The target is the cyanophage baseplate Pam3 plug gp18 domain-containing protein from Enterobacteriaceae.

Target sequence: MIVIPLNSEPNQSLTITLDSVEHSLTIKEAGGSMVMTIVRDGKTIISNTRLLSGTLIVPYTYLEAGNFIFLTDDEEMPYYTKFDRQVLLYVSAAELEQYR

Starting nanobody (VHH), numbered sequentially along the chain: AVQLQASGGGFVQPGGSLRLSCAASGFTVRTATMGWFRQAPGKEREFVSAITRGGGSTYYADSVKGRFTISRDNSKNTVYLQMNSLRAEDTATYYCARFRYFEVPFVFSPETVSVWGQGTQVTVSS

Co-folded model of the target and the binder:
């Protein structure tokens, strides 16, 4: 697994290479929650999708690729003011097979 | 402050048994998924066992399945690891862990841990 570095800011974007593929991640505050956009190899995989704690972020239809999960200390919602103790993880396709 | 205190390590002969204890403070162990990791010298820290919050489903690494049992005593705010049929390859520093919240099963790795206990040494040798 790879920890995706996040700042405690309401809007941020980063570019990161994961499994030799370039990803562009955008995380924004919207209406008291956080939304995420993922662009993988130039293709938008999800757009302005609400972040939930403890679940895989990318829909099942992208099985042959790695996925993202946002973790919090309890059932709290992901929120930028808490990103210093909340974590965004990338889980490779091989690692996902281990957790099936 | 959230703290985990692991104890019960020691020296034991192959085939022997030990029980590790993890006393928690600053939170209630029933509300969190708890577990154990171990690290042998020159190796990465590896998952050993976990017990989920609430009803307490249990999980084990293949290398310890059938020999180790994780349990929880909520009245003592303590998690246990009963280690039976110990082998030389079980020699390691054992770490109690509180996991971050997750809904997906089997995400038991160092990156999913929110709080580490101090290690307790287990040495299995003739």
């Amino acid at each position: 697994m790879i920890v995706i570095p996040l700042n405690s800011e309401p809007n941020q974007s980063l570019t990161i290479t994961l499994d030799s593929v370039e990803h562009s991640l955008t995380i924004k505050e919207a209406g008291g929650s956080m939304v995420m956009t993922i662009v993988r190899d130039g293709k938008t995989i999800i757009s302005n999708t609400r972040l939930l704690s403890g679940t895989l972020i990318v829909p099942y239809t992208y099985l042959e690729a790695g996925n993202f999960i946002f973790l919090t200390d309890d059932e709290e919602m992901p929120y930028y003011t808490k990103f210093d103790r909340q974590v965004l993880l990338y889980v490779s396709a091989a690692e996902l097979e281990q957790y099936r | 402050a959230v703290q985990l205190q692991a104890s019960g390590g020691g020296f034991v002969q192959p085939g022997g048994s030990l029980r590790l204890s993890c006393a928690a403070s600053g939170f209630t162990v029933r509300t969190a998924t708890m577990g154990w990791f171990r690290q042998a010298p020159g190796k990465e820290r590896e998952f050993v066992s976990a017990i989920t919050r609430g009803g307490g489903s249990t999980y084990y690494a293949d290398s310890v399945k059938g020999r180790f049992t994780i349990s929880r005593d909520n009245s003592k705010n303590t998690v246990y690891l009963q280690m039976n049929s110990l082998r030389a390859e079980d020699t390691a520093t054992y770490y109690c862990a509180r996991f971050r919240y997750f809904e997906v099963p089997f995400v038991f790795s160092p990156e999913t841990v929110s709080v580490w206990g101090q290690g307790t040494q287990v040495t299995v040798s003739s």

All structures and binding outcomes described here are computed predictions, and none has been measured.

The first variant carries S109L in CDR3 of the binder, and computed binding is about the same as for the starting design. Leucine rests against target Met1 just as serine does, while binder Glu111 and Thr112 lose their contacts with that methionine. The larger hydrophobic side chain reaches no new partner, and the starting design remains the incumbent.

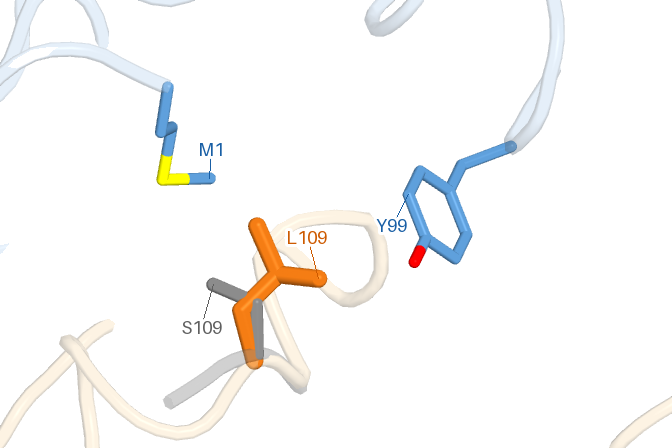
S109L near target Met1 and Tyr99, with the old side chain in gray, the new one in orange and the target's residues in blue. Here and below, any dashes link polar atoms that lie close in one sampled model; the text counts only contacts that most of the models share.

V104T, also in CDR3, leaves predicted binding essentially unchanged. Binder Val104 only grazes target Gly54, Thr55 and Leu56, and the similarly shaped but more polar threonine grazes just Gly54 and Thr55. Elsewhere, target Tyr99 exchanges binder Phe106 for Val107, and binder Ser109 leaves target Met1. With such light contact at position 104, there is probably little to lose.

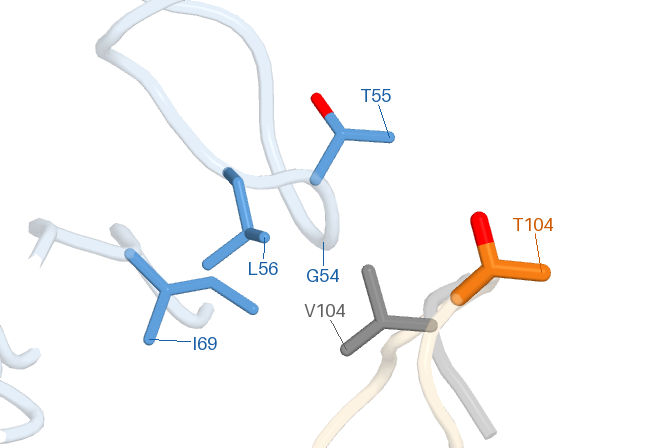
V104T beside target Gly54, Thr55, Leu56 and Ile69.

With F102T in CDR3, the variant performs on a par with the incumbent in silico. The phenylalanine ring lies against target Gly54 and Leu71, whereas threonine hydrogen-bonds to the Gly54 backbone. Binder Pro105 and Val107 replace Phe106 against target Tyr99, and binder Ser109 loses target Met1. The new contacts may compensate for the missing ring, but the edit is not kept.

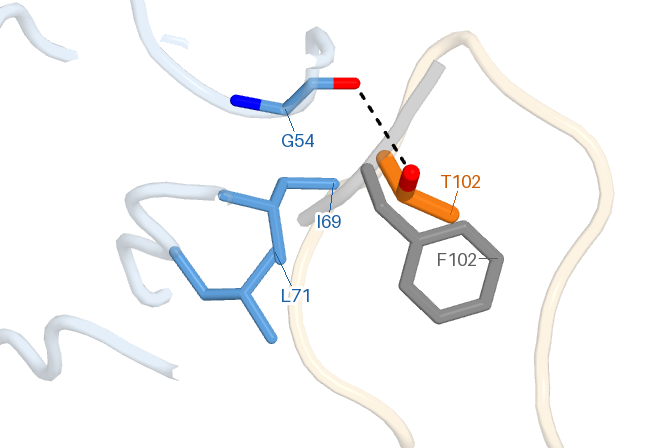
F102T with target Gly54, Ile69 and Leu71.

The CDR3 edit Y101R brings neither a predicted gain nor a loss. Binder Tyr101 contacts target Ser53, Asp74 and Glu75, and its backbone hydrogen-bonds to that of target Thr72. Arginine keeps the backbone bond and the Asp74 contact and forms a salt bridge with Glu75. Amid other shifts along the loop, binder Arg98 pairs with target Asp73. A positive charge suits this acidic stretch, though apparently no better than tyrosine does.

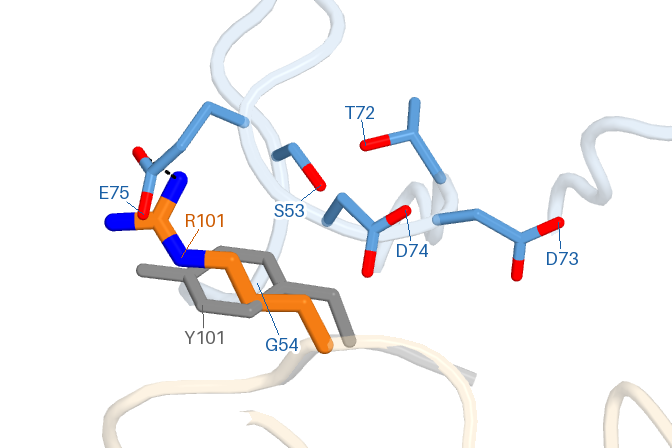
Y101R among target Ser53, Gly54 and Thr72 through Glu75.

Y101S, at the same position, also leaves computed binding about level. The short serine only skims the target, and the backbone bond to target Thr72 disappears. So do the salt bridge from binder Arg53 to target Glu75 and the contacts of binder Ser109 and Glu111 with target Met1. The contacts do not explain why these losses cost so little, and Tyr101 stays in the binder.

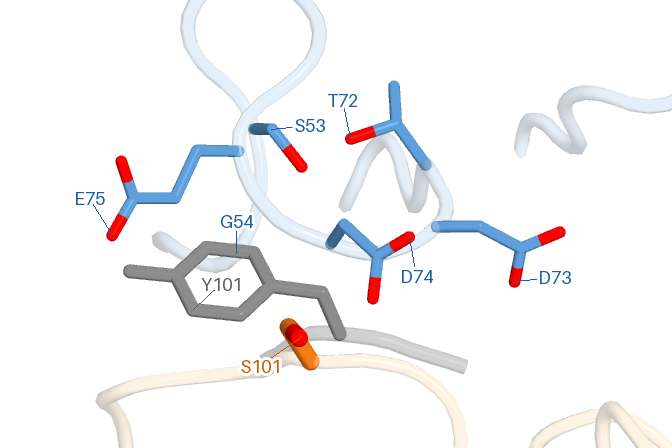
Y101S among target Ser53, Gly54 and Thr72 through Glu75.

The variant with R100T in CDR3 is predicted to bind more weakly and is set aside. In the incumbent, binder Arg100 lays its long side chain across target Leu71 and Val87, forms a salt bridge with Asp73 and hydrogen-bonds to the Arg85 backbone. The variant cannot be placed reliably on the target, so its contacts are unknown. Threonine is plausibly too short to cover the same surface.

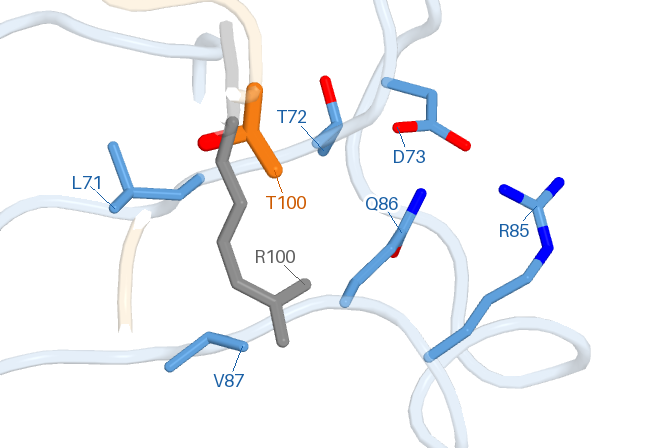
R100T near target Leu71, Asp73, Arg85 and Val87.

R53I, in CDR2, is a predicted loss. Binder Arg53 forms a salt bridge with target Glu75, which an uncharged, branched isoleucine cannot reproduce. The modelled arrangement of this variant is uncertain, so the missing charge pair is only a likely explanation. The arginine is retained.

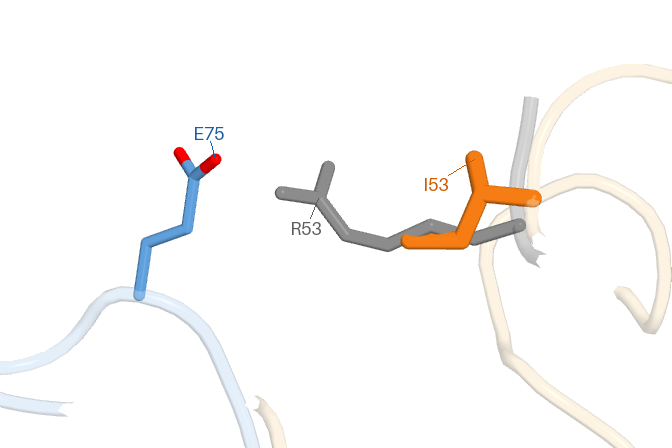
R53I opposite target Glu75.

Computed binding goes down sharply with F102N in CDR3. The edit removes the ring that meets target Gly54 and Leu71, and no dependable structure shows what replaces those contacts. Ring loss alone cannot be the reason, since threonine is tolerated here. Asparagine may be too polar next to Leu71, or it may support the loop's shape less well than the β-branched threonine.

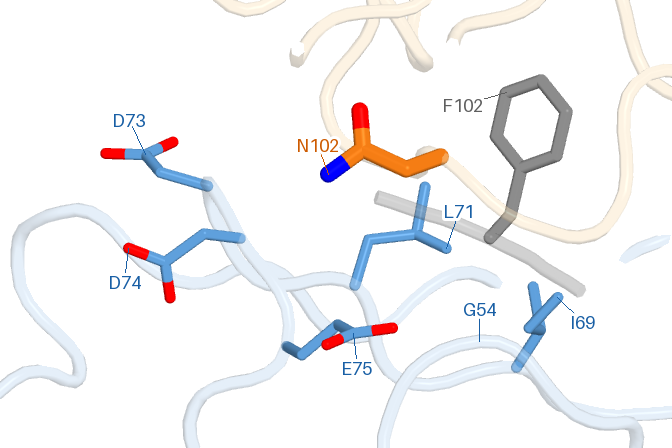
F102N, with the variant laid onto the earlier design's pose, near target Gly54, Ile69, Leu71 and Asp73 through Glu75.

S109P in CDR3 is predicted to destabilize the complex. Binder Ser109 touches target Met1, but the proline variant has no well-defined placement to compare. Because leucine is accepted at this position, size is an unlikely cause. Proline restricts the backbone and removes its amide hydrogen, which may disturb the loop. The starting design is still the incumbent.

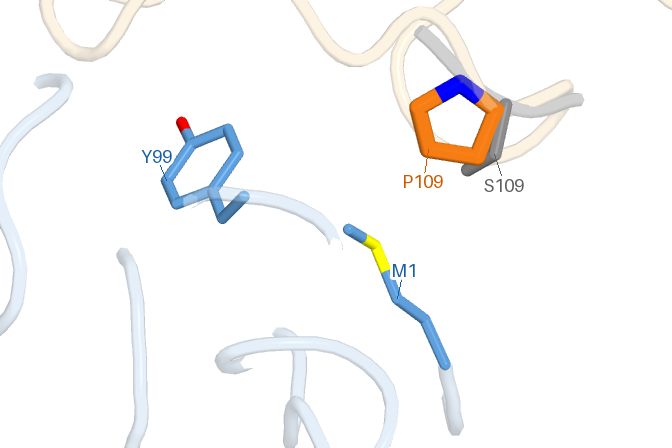
S109P near target Met1 and Tyr99.

The variant with R100Y in CDR3 is predicted to bind far more tightly and becomes the incumbent. Tyrosine keeps arginine's contacts with target Leu71 and Val87 and adds Thr72, while giving up the salt bridge to Asp73 and the hydrogen bond to the Arg85 backbone. Binder Arg98 now pairs with Asp73 instead. A broad ring probably covers this hydrophobic patch better than a flexible arginine or a short threonine, and the nearby acid still has a partner.

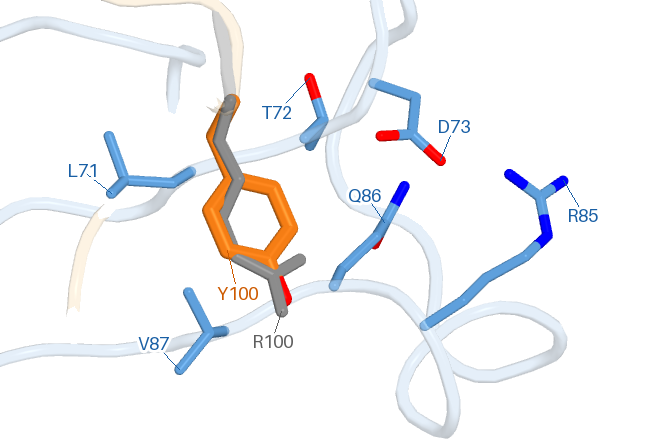
R100Y near target Leu71, Thr72, Asp73, Arg85 and Val87.

On this background, F106Y in CDR3 makes no appreciable difference to predicted binding. Binder Phe106 only brushes target Tyr99 in the incumbent, and tyrosine does likewise, while binder Thr112 loses contact with target Met1. The added hydroxyl appears to find no partner, and the edit is dropped.

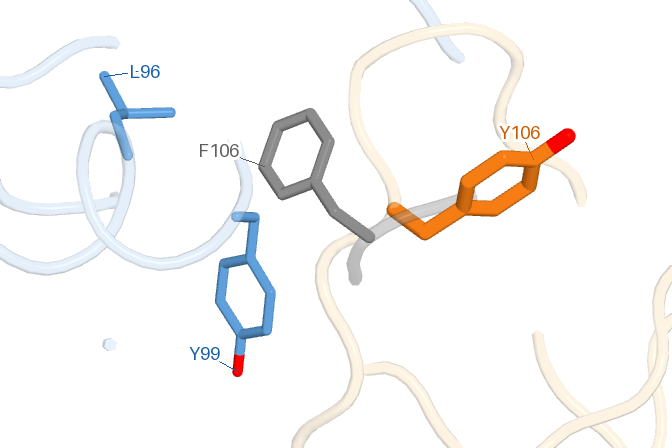
F106Y beside target Leu96 and Tyr99.

V107L in CDR3 outperforms the incumbent in silico and is carried forward alongside R100Y. Valine contacts only target Met1, whereas leucine also reaches Ile69 on a target strand and Tyr99 on a target helix. The additional carbon lengthens the side chain without adding polarity, which likely lets it bury more of this largely hydrophobic surface.

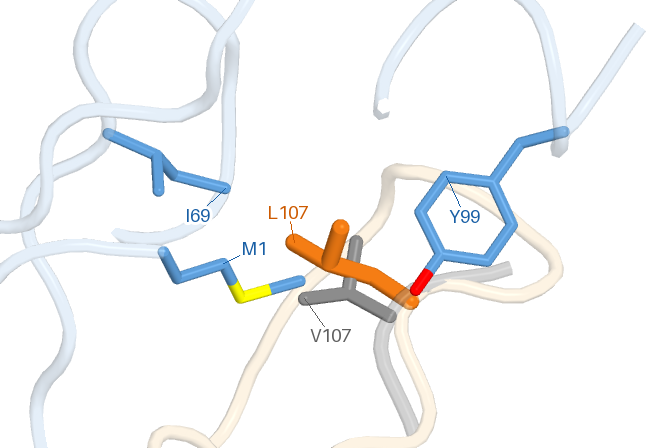
V107L with target Met1, Ile69 and Tyr99.

A further edit at that position, L107F, holds computed binding steady. Phenylalanine retains target Met1, Ile69 and Tyr99 and extends to Leu56 and Val91. Binder Ser114 gains a hydrogen bond to target Asp73, but binder Phe102 comes away from target Leu71. These changes may offset one another, so a wider footprint need not be an advantage. Leucine stays.

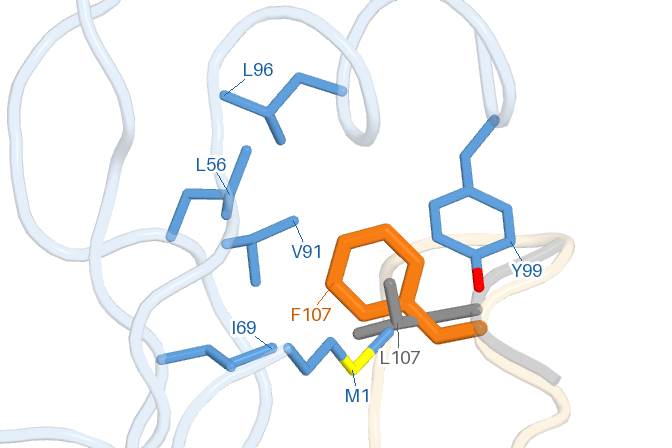
L107F among target Met1, Leu56, Ile69, Val91, Leu96 and Tyr99.

Y101F in CDR3 is predicted to bind about as tightly as the incumbent. Phenylalanine reproduces tyrosine's contacts with target Ser53, Gly54, Asp74 and Glu75, along with the backbone hydrogen bond to Thr72. The hydroxyl thus seems dispensable in this design, in line with the earlier tolerance of arginine and serine, and the incumbent is unchanged.

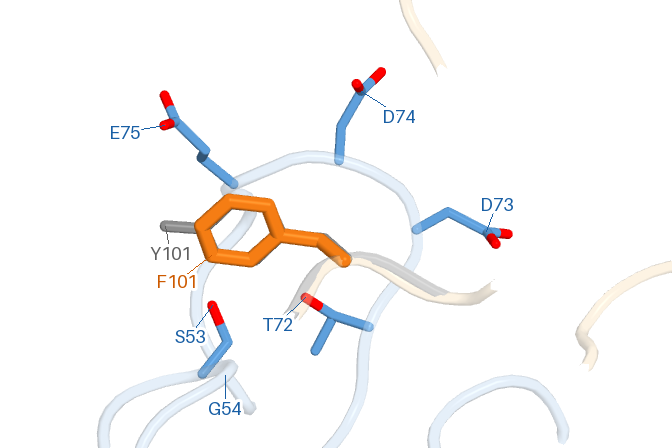
Y101F among target Ser53, Gly54 and Thr72 through Glu75.

E111R reverses a charge in CDR3 and is neutral in silico. Binder Glu111 sits against target Met1 and Leu89, and arginine keeps only the Met1 contact. The glutamate has no salt bridge with the target to lose, which may be why the sign of the charge matters little. The edit is not adopted.

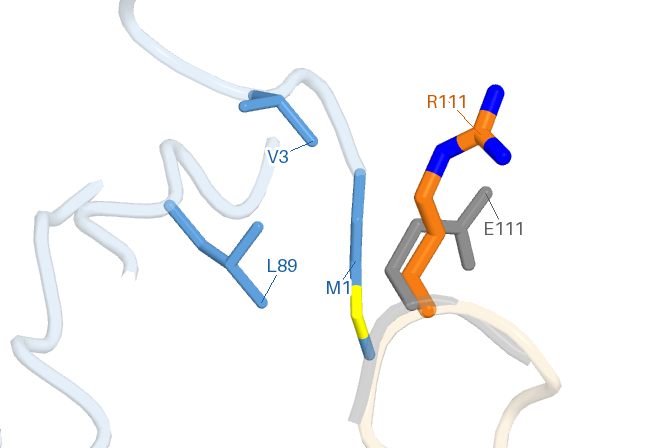
E111R near target Met1, Val3 and Leu89.

With F106V in CDR3, computed binding again stays where it is. In the current incumbent, binder Phe106 leans on target Tyr99, and the smaller valine maintains that contact. Taken with the tyrosine variant, this suggests that the position does not depend on an aromatic ring or a precise fit. Phenylalanine is retained.

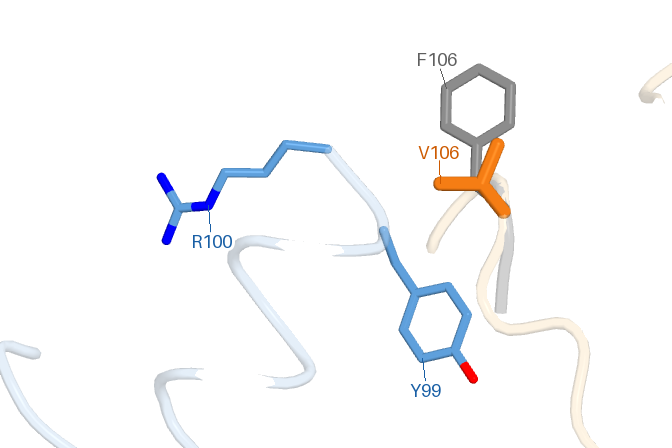
F106V beside the target's Tyr99 and Arg100.

The E111D variant, with a shorter acidic side chain in CDR3, matches the incumbent in predicted binding. Aspartate meets target Met1 and Leu89 just as glutamate does. Neither shortening nor charge reversal has much effect, so these contacts appear undemanding, and the binder keeps Glu111.

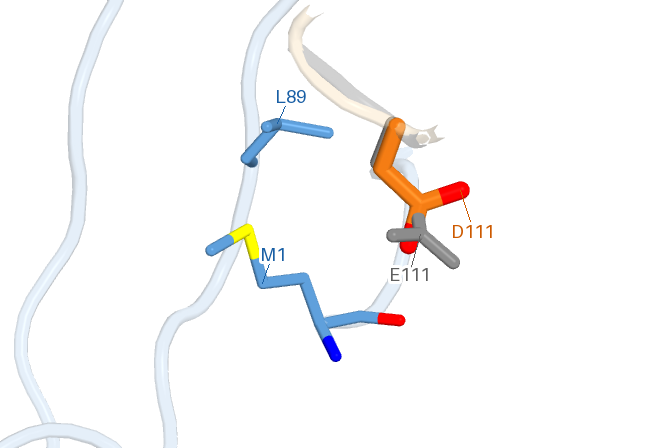
E111D with target Met1 and Leu89.

V104Y in CDR3 is predicted to stabilize the complex, and the variant becomes the incumbent. Binder Val104 by now lies against target Thr55, Leu56 and Ile69. Tyrosine preserves these contacts and adds a hydrogen bond to the Leu56 backbone. Elsewhere, binder Tyr101 loses target Asp74 but hydrogen-bonds to Glu75, binder Phe106 reaches target Leu96, binder Ser114 bonds to target Asp73, and binder Ser109 leaves target Met1. The benefit plausibly comes from combining a large packing surface with a hydrogen bond. Threonine, tried on the starting design, also has a hydroxyl but much less reach.

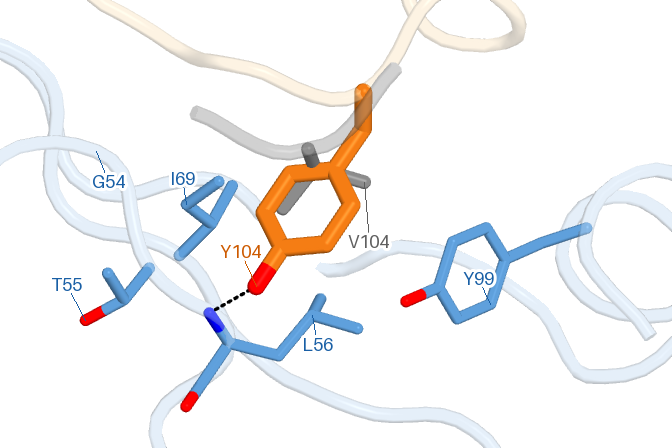
V104Y with target Gly54, Thr55, Leu56, Ile69 and Tyr99.

The best design overall combines R100Y, V107L and V104Y. It is predicted to bind far more tightly than the starting nanobody, and its interface is modelled with confidence.

Final sequence: AVQLQASGGGFVQPGGSLRLSCAASGFTVRTATMGWFRQAPGKEREFVSAITRGGGSTYYADSVKGRFTISRDNSKNTVYLQMNSLRAEDTATYYCARFYYFEYPFLFSPETVSVWGQGTQVTVSS

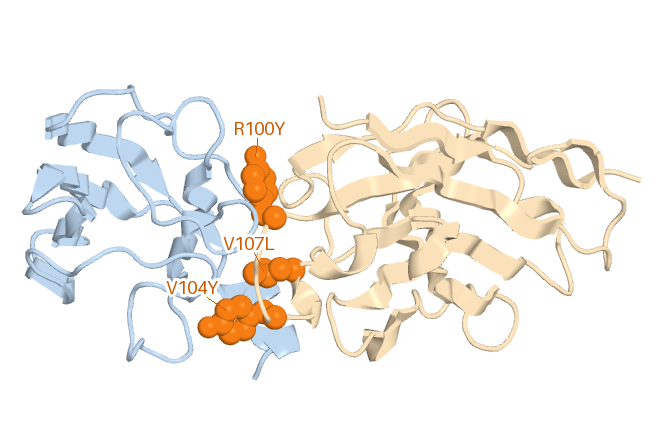
The whole final complex, with the target in pale blue, the binder in pale orange and the side chains that differ from the start as orange spheres.

Against this target, the predictions favor a CDR3 that covers the hydrophobic strands and their neighboring residues. They prefer tyrosine at binder position 100, over target Leu71 and Val87, and tyrosine at 104, where it can both contact target Thr55, Leu56 and Ile69 and bond to the backbone. Position 107 does best with a hydrophobic side chain larger than valine near target Met1, and leucine is enough. The acidic target loop from Asp73 to Glu75 is matched by positive charge, from binder Arg53 and Arg98, although only Arg53 is tested by an edit.

Binder positions 101, 106 and 111 contact the target but accept every replacement tried, with no predicted gain. Position 102 takes phenylalanine or threonine, and 109 takes serine or leucine. The predictions argue against a short threonine at 100, isoleucine in place of the charge at 53, proline at 109 and, most strongly, asparagine at 102.